# Mutating a minibinder against endoribonuclease YbeY

The target is endoribonuclease YbeY from Anaerolineaceae.

Target sequence: MIDIIYSANLKSQLNATLFERRIFLAQQLLGLDEEIITVKVCDDEEMHALNKMYRDIDDTTDVLSFNLDFDDPGQKQLVLGDIIISLIRANQQAIENEHSLEDEMTLLAIHGLLHLMGHDHALKKEKQIMFSLQENIYQQVVSGDYES

Starting binder: MRERYEAELEELVRRIAGAPFGADKYARRFARYLLEEGLIDSEAEAEEVVDEILEEYRRRRERIDFRDVDIRVRP

All structures and binding outcomes here are computed predictions, not laboratory measurements.

## R74Y and P75H

What happens when the binder's tail ends in two aromatic residues? The pair is predicted to be tolerated, and the starting design remains the incumbent, the best so far. Y74 trades a salt bridge with target D62 for a hydrogen bond to target Q134, while H75 picks up target D62, perhaps compensating.

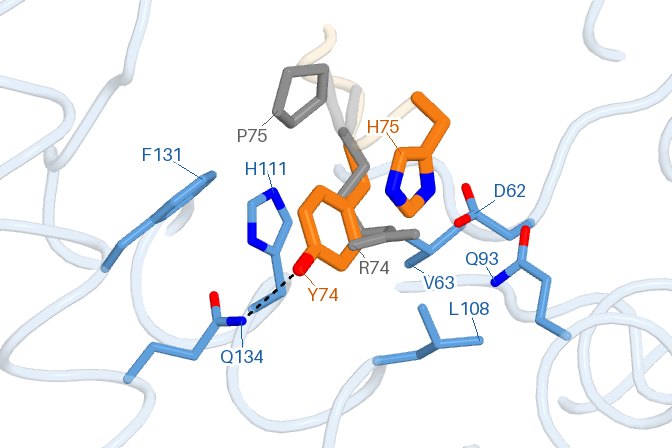
R74Y and P75H, with old side chains gray, new ones orange and target residues, including D62 and Q134, blue. These views use one predicted model apiece and draw its polar contacts as dashes; a bond that most other predictions lack is treated as absent in the text.

## V69Y, D70N and R72H

Does a less charged tail help? The predicted effect is negative. Position 69 leaves target Y54, and H72 loses the salt bridge to target D120. Hydrogen bonds from N70 and H72 to target N67 apparently cannot make up the difference.

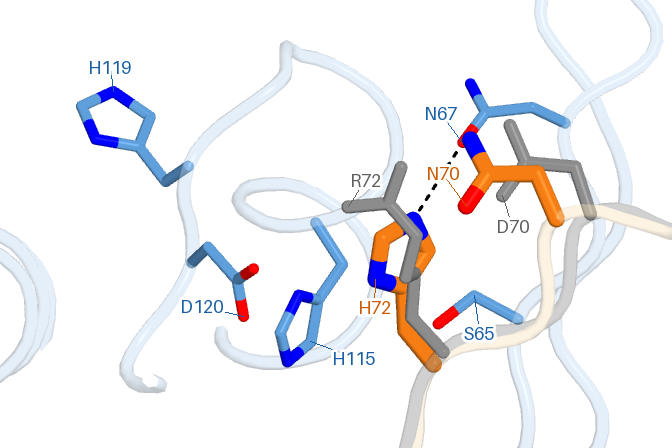
R72H and D70N near target S65, N67, H115 and D120.

## G18L, I71L, R72K and P75A

How do three tail mutations fare alongside one in helix 1? They are predicted to boost binding, and this candidate becomes the incumbent. The tail appears to slide: K72 takes over backbone pairing with target N67, and the A75 backbone hydrogen-bonds to target H111, H115 and H121. L18 keeps glycine's backbone bond to target Y54. No single mutation can be credited.

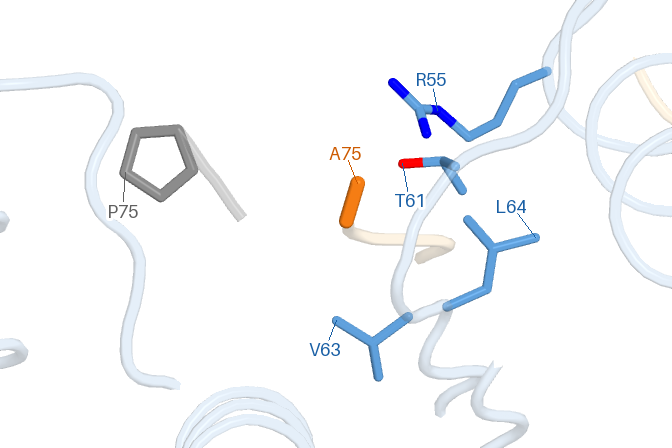
P75A near target R55, T61, V63 and L64, with the old binder laid onto the new pose.

## K25W, R29F and K72T

Can two aromatics and a threonine replace three positive residues? The combination is predicted to be damaging. In helix 2, W25 and F29 lie against target M1 and I36, but the salt bridges to target D3 and D72 disappear, possibly outweighing that packing. T72 preserves the tail's backbone pairing.

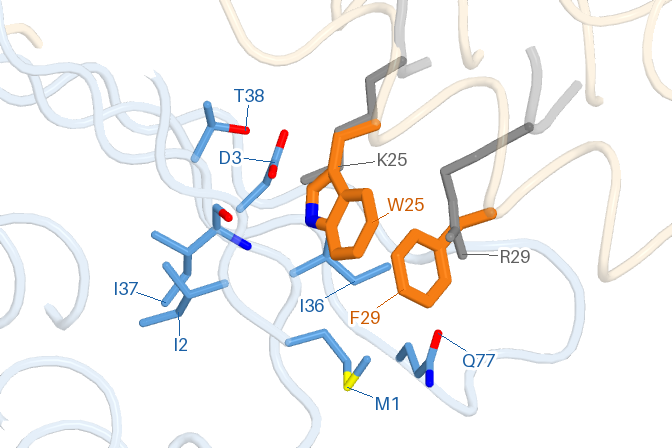
K25W and R29F beside target M1, D3 and I36.

## F21H and K72T

What if K72T instead accompanies a histidine in the loop before helix 2? This is predicted to diminish binding. Like phenylalanine, H21 touches target T38, K40, D82 and I84, and T72 still pairs with target N67, so the contacts leave the decline unexplained.

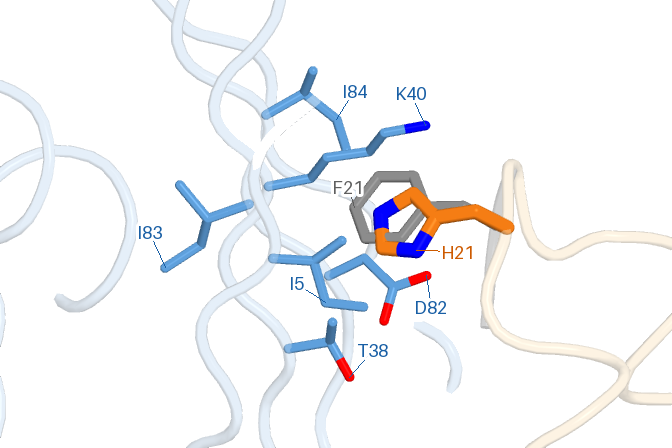
F21H among target T38, K40, D82 and I84.

## Y26L and R67T

Do smaller side chains suit helix 2 and the tail? The pair is predicted to be advantageous and is carried forward. L26 keeps target V79 but gives up target L68 and a hydrogen bond to target D82. T67 touches target D56 without the former salt bridge. The benefit may lie elsewhere, as binder L12 and R29 gain packing against target F70 and I36, respectively.

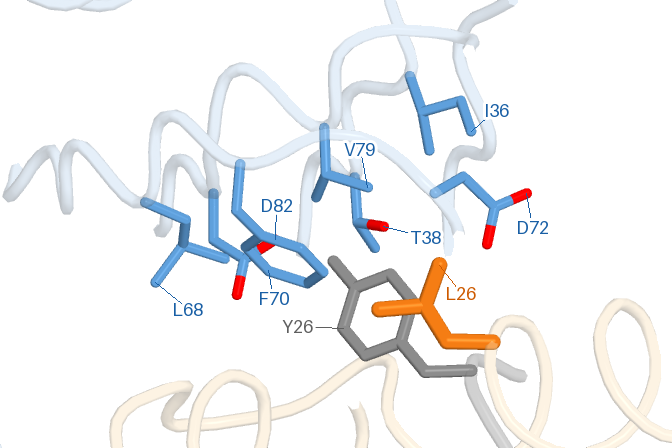
Y26L near target L68, V79 and D82.

## R15I, L18Y, A19W and K72L

What comes of adding aromatic bulk around the end of helix 1 while removing two charges? The predicted effect is strongly negative. I15 loses arginine's hydrogen bonds to the backbone of target L68 and D69, and L72 no longer pairs with target N67. Y18 keeps its backbone bond and W19 reaches target V79 and D82, but added bulk seems a poor substitute for polar anchors.

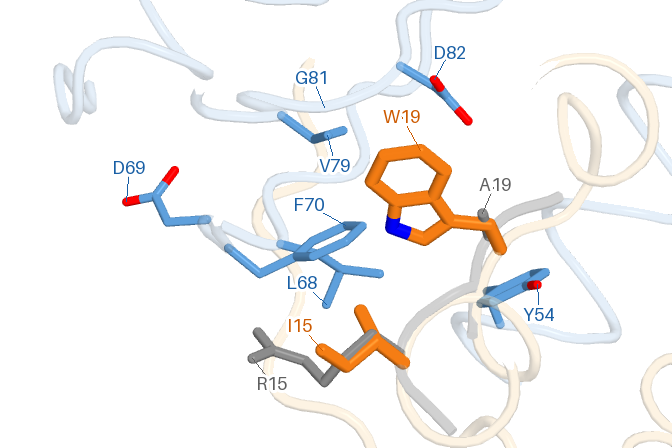
A19W and R15I around target L68, D69, F70 and V79.

## L26V and R29D

Can helix 2 accept a shorter side chain and a charge reversal? The candidate is predicted to be severely damaging. V26 falls short of target V79, while D29 puts a negative charge near target D72, arginine's former salt-bridge partner. Repulsion and lost packing probably both contribute.

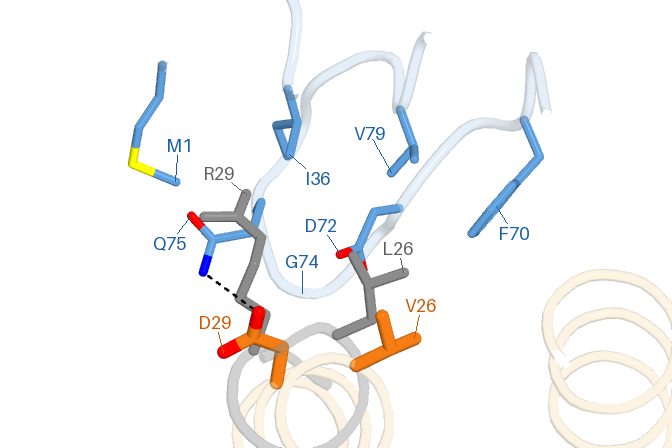
R29D and L26V near target D72, Q75 and V79.

## G22S and K25F

How do serine and phenylalanine fare early in helix 2? The predicted effect is neutral, so the incumbent stays. S22 hydrogen-bonds to target D82, which glycine does not. F25 exchanges the salt bridge with target D3 for added packing against target M1 and I36. Gains and losses may cancel.

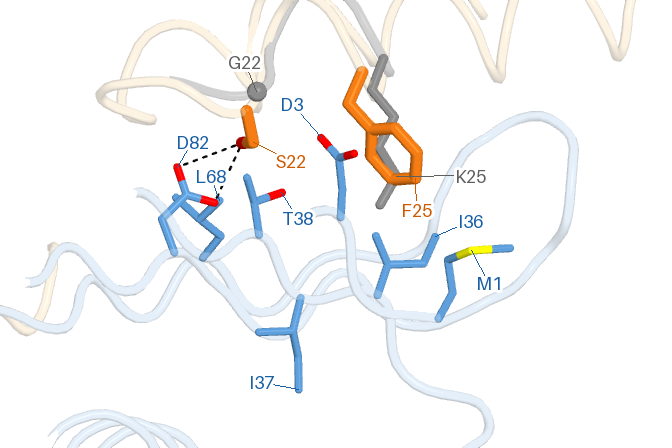
K25F and G22S beside target M1, D3, I36 and D82.

## G22S and I40V

And if G22S comes with a loop mutation outside the interface? This is predicted to be tolerated, without displacing the incumbent. S22 again bonds to target D82, neither residue at position 40 makes lasting target contact, and binder I16 loses target F70. Extra hydrogen bonds do not guarantee improvement.

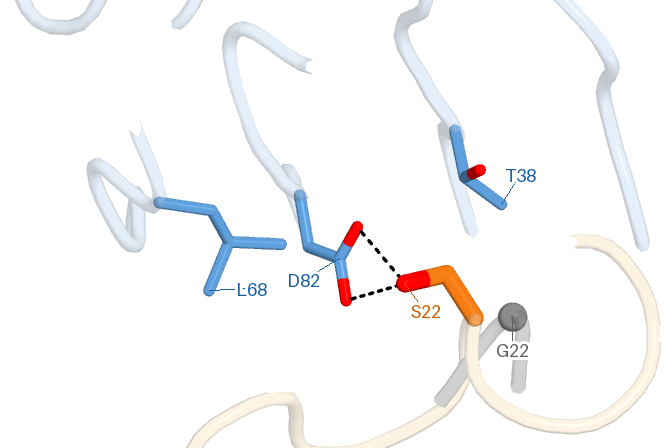
G22S with target T38, L68 and D82.

## F21E and F66M

What follows when two loop phenylalanines become glutamate and methionine? The mutations are predicted to diminish binding sharply, and the binder cannot be placed reliably. In the incumbent, F21 touches target D82 and I84, so glutamate might face repulsion and poor solvation. Binder F66's packing against target M53 and Y54 may also suffer.

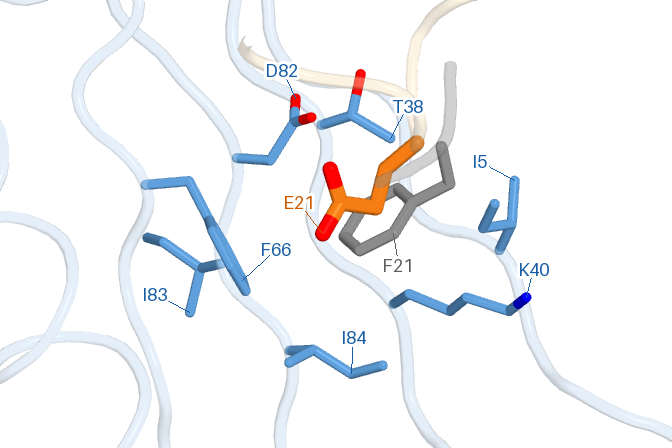
F21E laid onto the earlier design's pose, near target K40, D82 and I84.

## R15K, R29Y and R61S

What does replacing an arginine in each helix do? The predicted effect is strongly negative, leaving no trustworthy model of the complex. The incumbent uses R15 to hold the backbone of target L68 and D69, R29 to pair with target D72, and R61 to hydrogen-bond to target Y54. Disturbing them together plausibly removes too much anchoring.

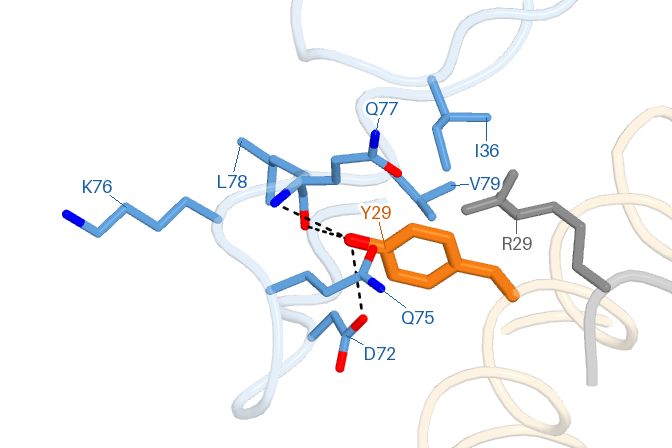
R29Y near target I36, D72, Q75 and Q77.

## F21M, Y33H, R61H and R74Q

How does the binder respond to mutations spread across its interface? This set is predicted to be damaging. M21 and H33 retain their predecessors' contacts, but H61 loses the hydrogen bond to target Y54, and Q74 swaps the salt bridge with target D120 for a hydrogen bond. Those polar changes may account for the decline.

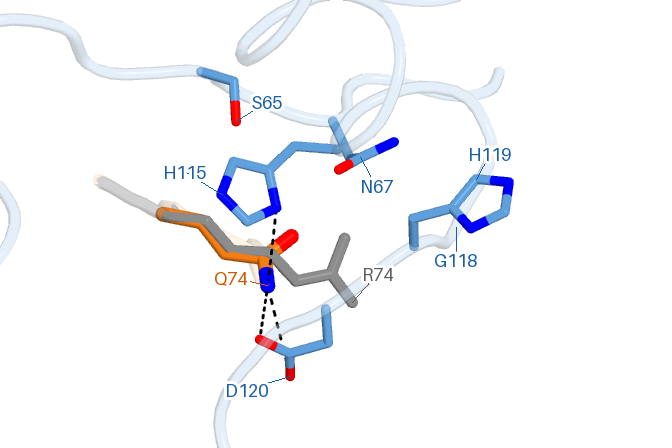
R74Q beside target S65, H115 and D120.

## F21A, G22S and K25F

What if G22S and K25F return with alanine at position 21? The predicted effect is positive, and all three enter the incumbent. S22 and F25 repeat their earlier contacts. A21 gives up target T38 and I84 but adds a backbone hydrogen bond to target D82, while binder P20 reaches target I84.

Because G22S and K25F together are neutral on the same incumbent, F21A makes the difference in this setting. Its small side chain may let the loop settle closer.

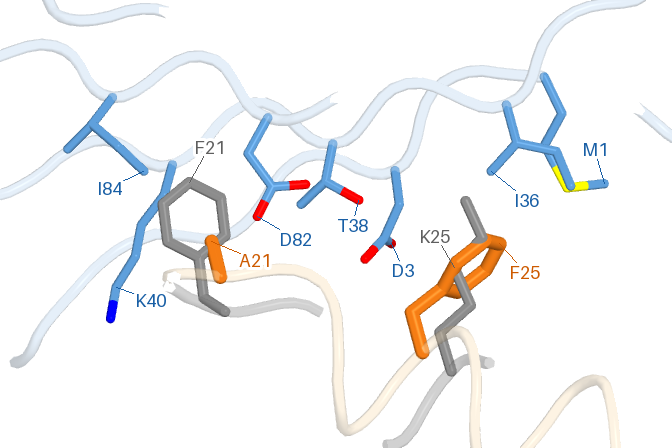
F21A and K25F near target M1, I36, K40 and D82.

## Y33W and R74W

Is there room for tryptophan in helix 2 and the tail? The pair is predicted to be tolerated, and the incumbent stands. W33 adds contact with target Q75. W74 keeps backbone pairing with target S65 and rests against target H119 and D120, without the salt bridge. Binder A75 loses its bonds to target H111 and H121, perhaps offsetting the new packing.

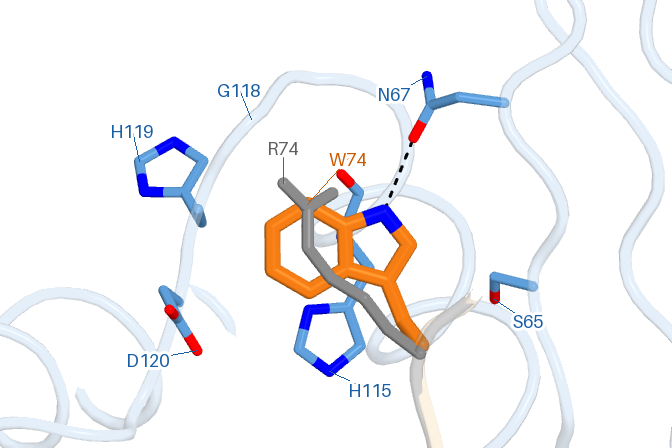
R74W among target S65, H115, H119 and D120.

## R15W, S22H, R29K and V73F

What do three new rings and a lysine bring? They are predicted to be highly damaging, and no dependable bound arrangement emerges. The incumbent's polar contacts through R15, S22 and R29 are all at risk, and F73 may crowd valine's site against target Y54, R55 and F66. Their separate effects are unknown.

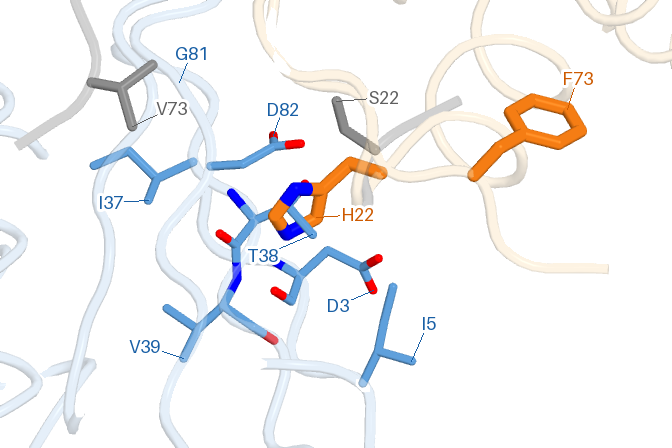
V73F and S22H laid onto the earlier design's pose, with target T38, G81 and D82.

## The final design

The best candidate carries G18L, F21A, G22S, K25F, Y26L, R67T, I71L, R72K and P75A, and is predicted to bind far better than the start.

Final binder: MRERYEAELEELVRRIALAPASADFLARRFARYLLEEGLIDSEAEAEEVVDEILEEYRRRRERIDFTDVDLKVRA

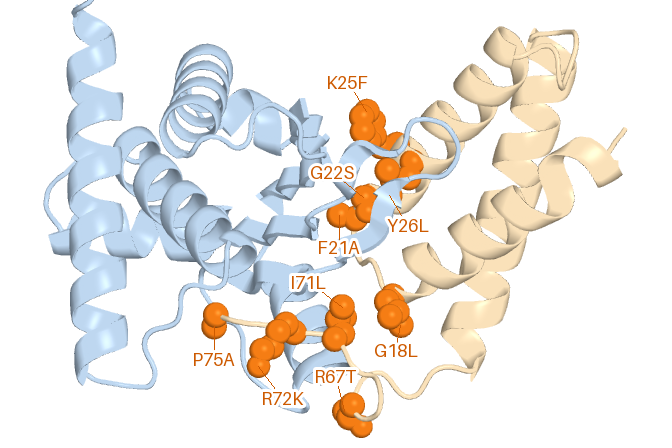
The final complex, with the target pale blue, the binder pale orange and side chains that differ from the start as orange spheres.

## What YbeY wants from a binder

The predictions favor arginine at binder positions 15 and 29, the first holding the backbone of target L68 and D69, the second engaging target D72, Q75 and Q77. Every candidate replacing either fares worse, though always alongside other mutations. Nearby, hydrophobic binder residues L12, L26 and F30 cover target F70, P73 and V79.

Around target D82, they favor a compact binder turn of P20, A21 and S22, with F25 against target M1 and I36. In the binder's tail, they favor an arrangement that pairs the backbones of K72 and R74 with target N67 and S65, sets nonpolar L71 and V73 against target Y54, and brings a small A75 to the target's histidines.

The predictions discourage acidic side chains facing target D72 or D82, and trading several polar anchors for hydrophobic bulk.